User: The target is a type II toxin-antitoxin system RelE/ParE family toxin from Bacillota: MAKYRICYTRDAVDDLDSIFDYISEDNRIAAANMLERIENSILKLAGNPRMGSVLPANDLSLVEPGYRRIVVNPYLIFYRIGKDEIFISRILHCRQDWMNLLFETGFENV

The starting design is a 72-residue minibinder: MEESDVDFDEVARQPTLVGLLIALRRQGVSWDEDDENRTVYVNFPATGERIRITFFRDEDGEPVVVFERVPA

Backbone model:
């Protein structure tokens, strides 16, 4: 079975950088462990791209390009499925205004 | 960007693949991913150099980063 290539967007890497810095203020080992947990969960998408939940479709015209989400508590990992790729779009805390942030990312990508 | 502008020692110190990507991003370095999802390629168009960076864990679980010059 062919695996999908995992592609991190610049925004997603910046999100990871911010997560690492935030946790590292208290515990650098915990920060590294969190990044490893996120990485391992993302890597599972390569063999099972549809495992994440489709985002709620309050307006289907606004939910294009079909974002999906997996959870590594307290973080939400938002991604899209391409032809042979998984695009990791954002990695956001569950308490952030992530719906608004995703719309900003989508507009910039257009 | 030239290969000499990149601090590869900082990249090599990272304990995770995503930490390695953060180190590249902080230095303004772009990369391409491969199908195995543990290798990234950095291209230097000015010189035609292409560097393969592979992240894995050895048998003791310690992170290992390997750099290889490869054909474009």
């Amino acid at each position: 079975m062919a695996k999908y290539r995992i592609c991190y967007t610049r925004d997603a890497v910046d999100d990871l950088d911010s997560i690492f810095d935030y946790i590292s203020e208290d515990n650098r080992i915990a920060a590294a462990n969190m990044l490893e947990r996120i990485e391992n969960s993302i890597l599972k998408l390569a063999g099972n791209p549809r495992m994440g939940s489709v985002l709620p479709a309050n307006d289907l015209s606004l939910v294009e390009p079909g974002y999906r989400r997996i959870v590594v508590n307290p973080y939400l990992i938002f991604y899209r499925i391409g032809k042979d790729e998984i695009f990791i779009s954002r990695i956001l805390h569950c308490r952030q205004d992530w719906m608004n942030l995703l719309f900003e990312t989508g507009f910039e990508n257009v | 960007m030239e290969e000499s502008d990149v601090d590869f020692d900082e990249v090599a110190r990272q304990p995770t693949l995503v930490g390695l990507l953060i180190a590249l991003r902080r230095q303004g370095v772009s990369w391409d991913e491969d199908d195995e999802n543990r290798t990234v390629y950095v291209n230097f168009p000015a010189t035609g150099e292409r560097i393969r960076i592979t992240f894995f864990r050895d048998e003791d679980g310690e992170p290992v980063v390997v750099f290889e010059r490869v054909p474009a």

Where do they meet?

Reply: The binder's second helix lays Val18, Leu21 and Ile22 across a largely hydrophobic target patch that includes Tyr8, Leu16 and Leu35. Binder Arg25 and Arg26 form salt bridges with target Asp14, Asp17 and Asp21, while the following loop runs beside the target strand from Arg5 to Tyr8. All structures and effects on binding here are computed predictions, not measurements.

User: What does Leu21Ala do to the binder?

Reply: Predicted affinity falls sharply. Leu21 rests against target Tyr8, and with alanine the binder has no reliable placement. A lone methyl group probably cannot reach the ring. The starting sequence remains the working design, the one each new mutation builds on and is compared with.

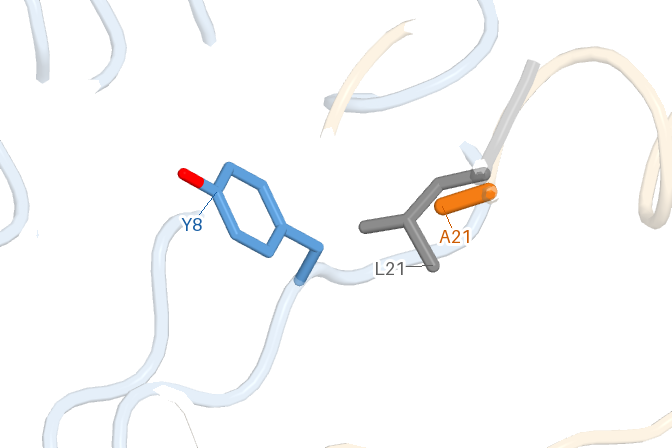
Leu21Ala overlaid on the earlier pose near target Tyr8, with the old side chain gray, the new one orange and target residues blue. Only one of the repeated predictions is pictured each time, with dashes for its possible hydrogen bonds; the text follows the consensus of the predictions, so the two can differ.

User: And Ile22Lys, next along the helix?

Reply: The modelled interface deteriorates badly. Ile22 packs against target Leu16 and Asp17. Lysine could in principle pair with the aspartate, but no convincing complex emerges, suggesting that nonpolar packing matters more here.

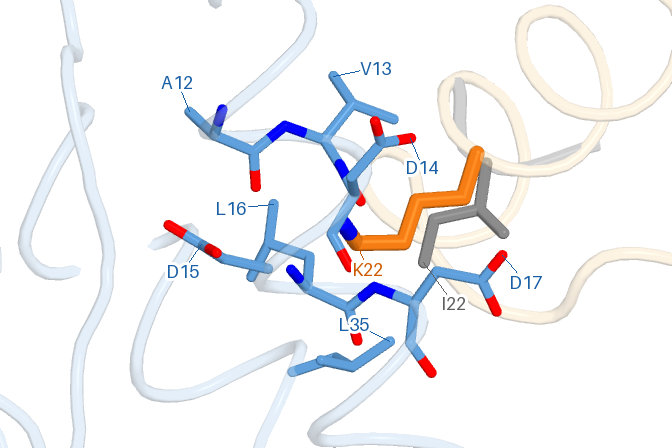
Ile22Lys on the earlier pose, near target Leu16 and Asp17.

User: What about Ile22Trp?

Reply: This is also expected to hurt greatly, and the docking becomes uncertain. Tryptophan is hydrophobic, but its rings may be too bulky for isoleucine's place beside target Leu16.

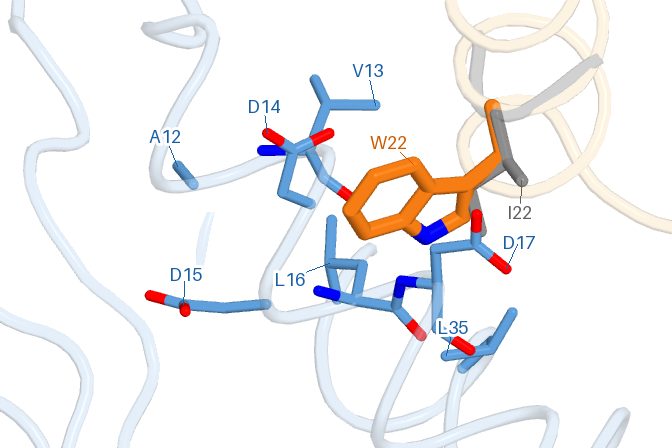
Ile22Trp on the earlier pose, near target Leu16 and Asp17.

User: How does Leu21Pro fare?

Reply: Predicted affinity falls steeply, with no dependable pose. Proline likely gives up leucine's packing on target Tyr8 and, lacking a backbone NH, disturbs the helix too.

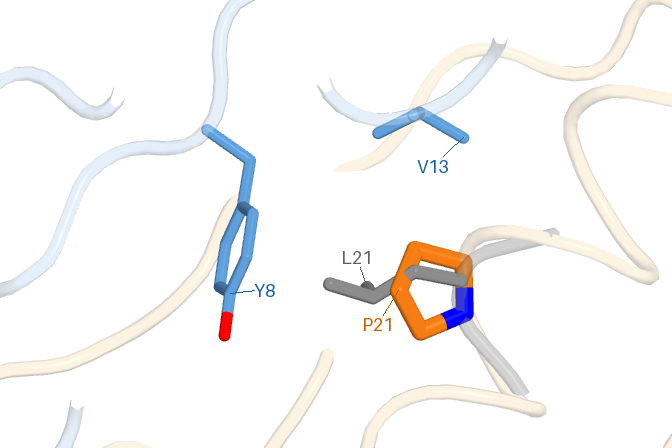
Leu21Pro with target Tyr8 and Val13.

User: What happens with Ile22Tyr/Asp34Trp?

Reply: The modelled interface deteriorates severely, leaving the binder's position unresolved. Asp34, in the loop, only grazes target Arg5, whereas Ile22 sits against target Leu16 and Asp17. The earlier rounds make position 22 the likelier cause, but this pair cannot separate the two.

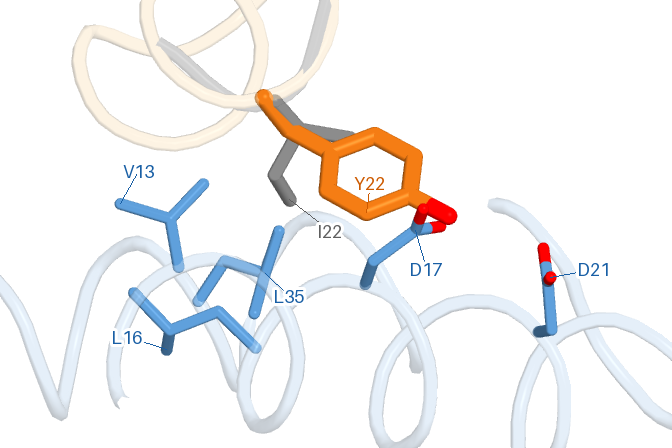
Ile22Tyr on the earlier pose, near target Leu16 and Asp17.

User: And Glu33Ile, in that loop?

Reply: It is expected to hurt a great deal. Glu33 lies against target Arg5 and Cys7 and hydrogen-bonds to the backbone of Tyr8. Isoleucine's side chain cannot make that bond, though without a trustworthy pose the cause stays uncertain.

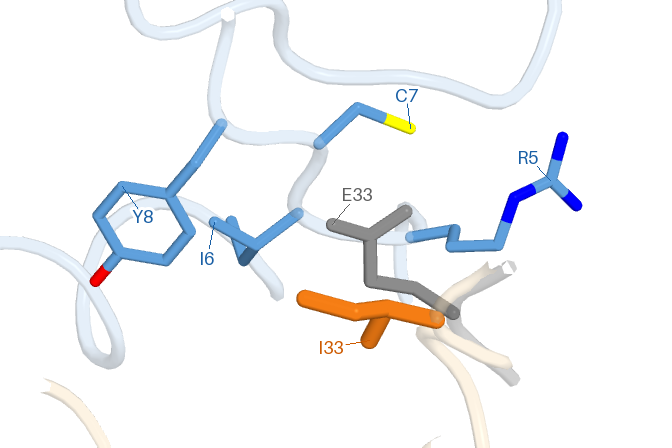
Glu33Ile on the earlier pose, beside target Arg5 through Tyr8.

User: What does Ser30Gly do?

Reply: Predicted affinity is essentially unchanged. Neither residue makes a consistent target contact from this loop position in this comparison, and the working design keeps serine.

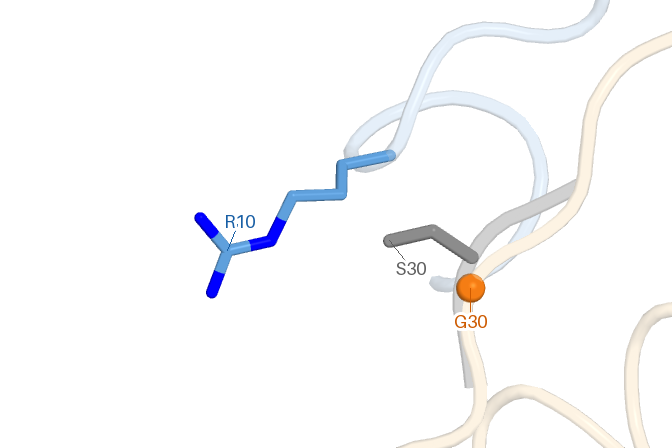
Ser30Gly with target Arg10.

User: How about Asp34Gly?

Reply: The modelled interface improves, and this becomes the working design. Where aspartate only brushes target Arg5, glycine forms a backbone hydrogen bond to it, perhaps because its flexibility lets the loop settle against the strand. Binder Leu21 also gains contact with target Val13, while binder Glu33 and Asn37 stop packing against target Arg5 and Ile6, respectively.

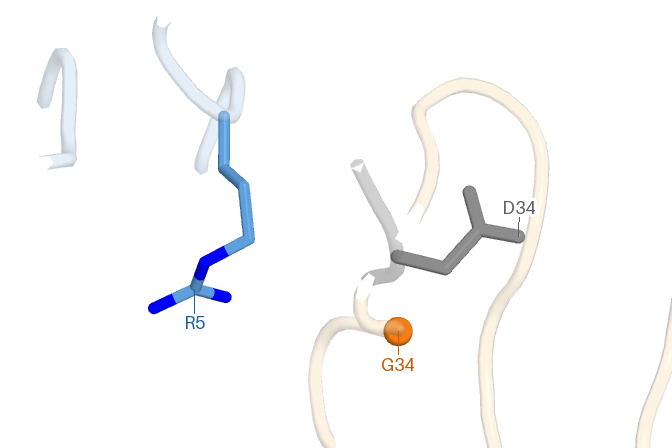
Asp34Gly with target Arg5.

User: What comes of Asn37Met?

Reply: Predicted affinity falls, so asparagine stays. From the loop, Asn37 hydrogen-bonds to the target backbone at Tyr4 and Ile6. Methionine touches target Ala46 instead, and the bond from binder Gly34 to target Arg5 disappears too. That nonpolar contact apparently cannot replace the amide's hold on the strand.

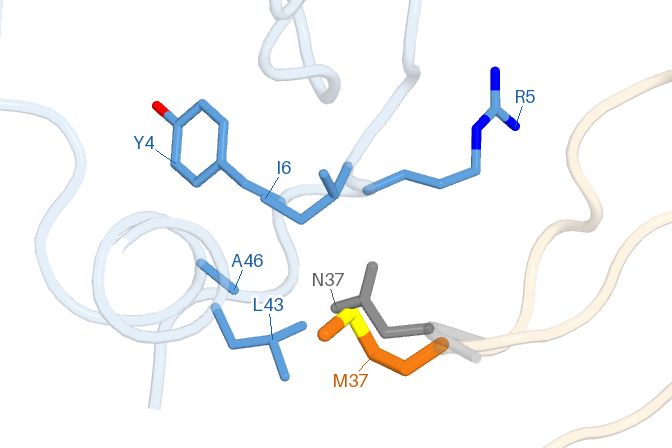
Asn37Met with target Tyr4, Ile6 and Ala46.

User: And Glu33Leu/Gly34Asp?

Reply: The pair is expected to hurt badly and yields no credible docking. It removes both the glutamate that bonds to the backbone of target Tyr8 and the glycine that bonds to target Arg5, so either change could contribute.

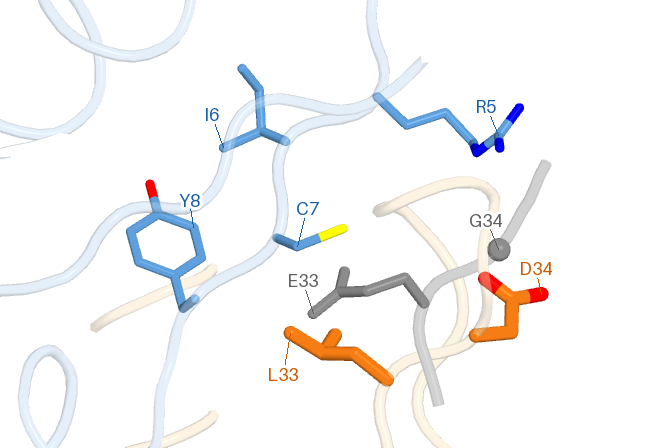
Glu33Leu/Gly34Asp beside target Arg5 through Tyr8.

User: What about Glu33Leu alone?

Reply: Predicted affinity again falls sharply, so leucine is enough to unsettle the pose even with Gly34 present. Like isoleucine, it offers a branched hydrocarbon where glutamate touches target Cys7 and bonds to the strand, which may suit this polar edge poorly.

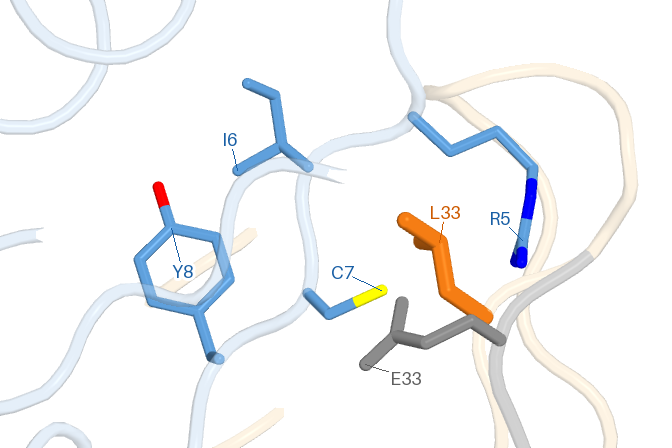
Glu33Leu on the earlier pose, beside target Arg5 through Tyr8.

User: How does Gly19Arg/Glu33Pro fare?

Reply: Predicted affinity rises, and both mutations join the working design. Gly19, in the second helix, has no steady partner, whereas arginine lies against target Phe20, despite the like charge of target Arg28 nearby. Pro33 keeps the contact with target Cys7 but gives up the bond to Tyr8. Elsewhere, binder Asn37 regains its packing on target Ile6, and binder Arg57 loses its salt bridge to target Glu36.

The glutamate's hydrogen bond is therefore dispensable in this setting. Proline may hold the loop in a useful shape, or arginine may offset a loss; neither is tested alone.

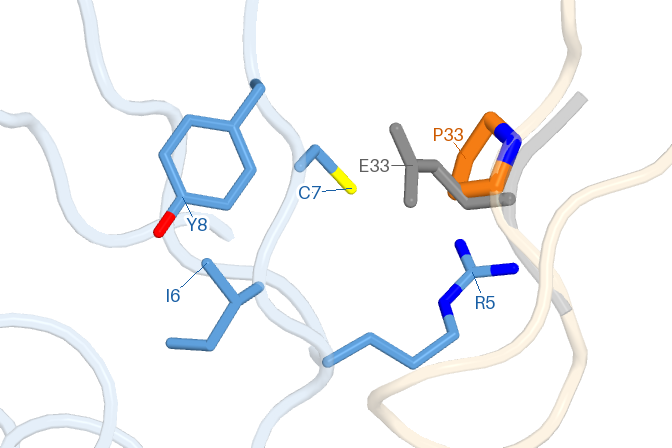
Glu33Pro beside target Arg5 through Tyr8.

User: What does Leu17Ile change?

Reply: The modelled interface holds about level, and leucine stays. At the start of the second helix, isoleucine packs against target Glu39, which leucine only skims, but binder Val18 loses its backbone hydrogen bond to that glutamate. The two effects may cancel.

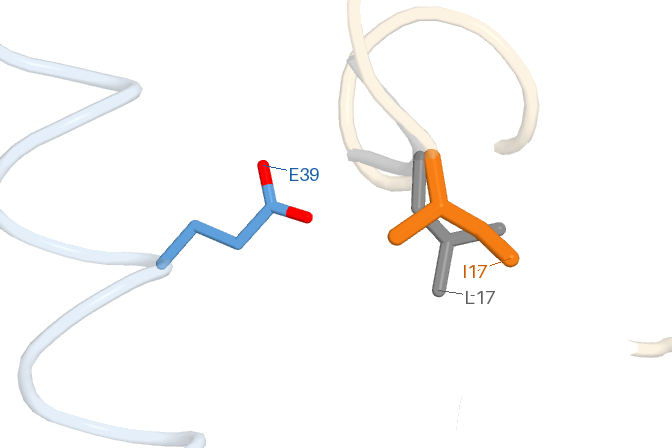
Leu17Ile with target Glu39.

User: And Ile22Trp/Asn37Thr?

Reply: The modelled interface deteriorates drastically, and the binder cannot be placed reliably. Tryptophan has already done this alone in place of the isoleucine beside target Leu16. Threonine may also miss asparagine's bonds to target Tyr4 and Ile6, but its share is unknown.

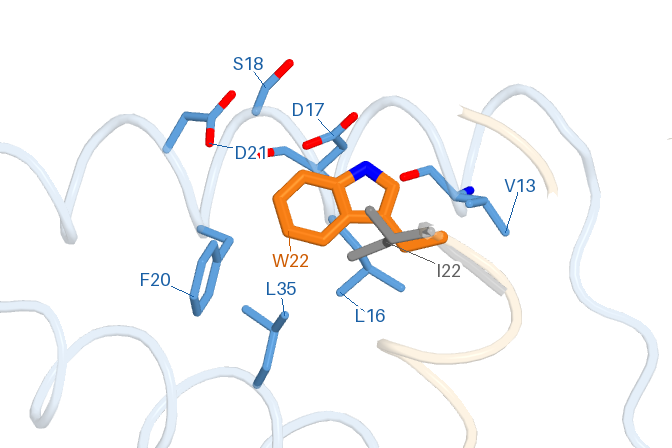
Ile22Trp on the earlier pose, near target Leu16, Asp17 and Phe20.

User: What about Phe55Leu, in the binder's second strand?

Reply: It is expected to help and enters the working design. Neither side chain consistently touches the target, so the contacts do not explain the gain.

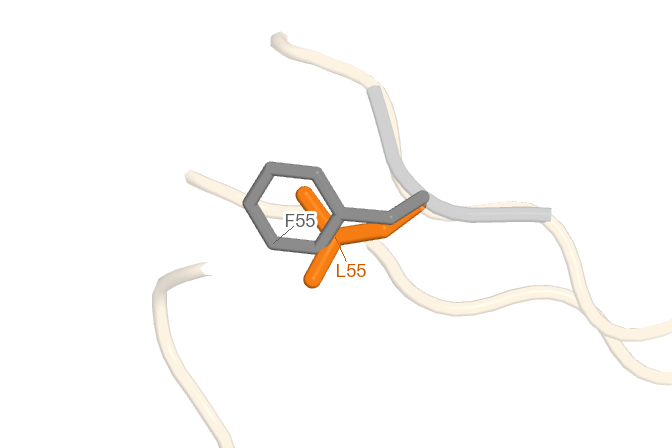
Phe55Leu, with no target residue close enough to draw.

User: How does Leu21Glu do?

Reply: Predicted affinity falls a long way, and no clear pose remains. Leu21 now touches both target Tyr8 and Val13, and burying a charge there is probably costly. Together with the alanine and proline rounds, this points to a need for a sizeable, helix-friendly hydrophobic residue.

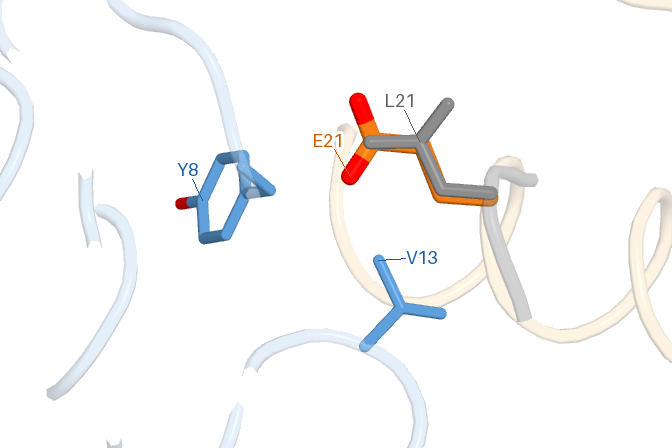
Leu21Glu with target Tyr8 and Val13.

User: And Val11Ile, in the first helix?

Reply: Predicted affinity barely moves, so valine stays. Neither residue has a lasting contact with the target.

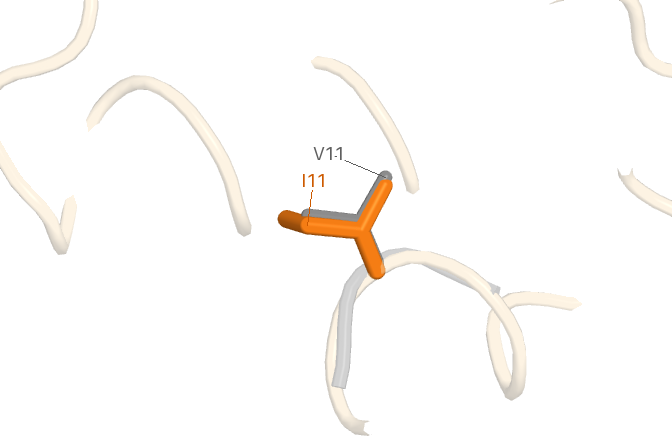
Val11Ile, with no target residue close enough to draw.

User: Which design comes out best overall?

Reply: The one carrying Gly19Arg/Glu33Pro/Asp34Gly/Phe55Leu, whose interface is confidently modelled and far better in prediction than the starting one: MEESDVDFDEVARQPTLVRLLIALRRQGVSWDPGDENRTVYVNFPATGERIRITLFRDEDGEPVVVFERVPA

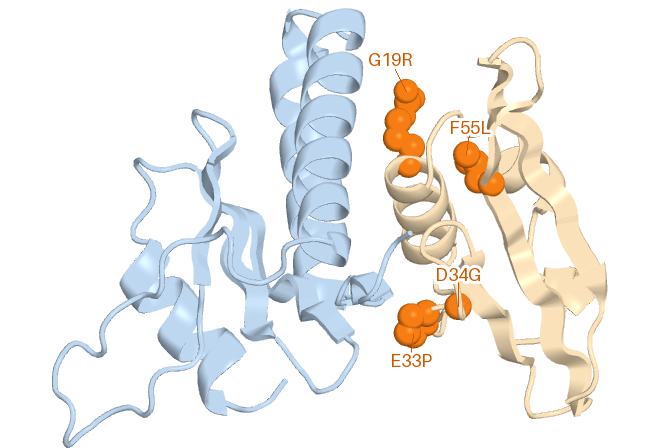
The whole final complex, target pale blue and binder pale orange, with side chains that differ from the start as orange spheres.

User: So what does this target want from a binder?

Reply: The predictions favor a helix with a medium-sized aliphatic center: Val18 against target Tyr8, Leu16 and Leu35, Leu21 against target Tyr8 and Val13, and Ile22 against target Leu16 and Asp17. Around it, binder Arg25 and Arg26 pair with the target's aspartates, and binder Arg19 covers target Phe20. Binder Thr16 and the backbone at positions 17 and 18 hydrogen-bond to target Glu39. The case for positions 16, 18, 25 and 26 rests on contacts alone.

Along the target strand, they favor a loop with glycine at 34, asparagine's amide at 37 and, at least alongside Arg19, proline at 33. In the final model, binder Trp31 also bonds to the backbone of target Tyr8, and binder Ser30 to target Arg10.

They argue against a small, charged or helix-breaking residue at 21, lysine or large aromatics at 22, leucine or isoleucine at 33, and trading the hydrogen bonds at 37 for nonpolar contact.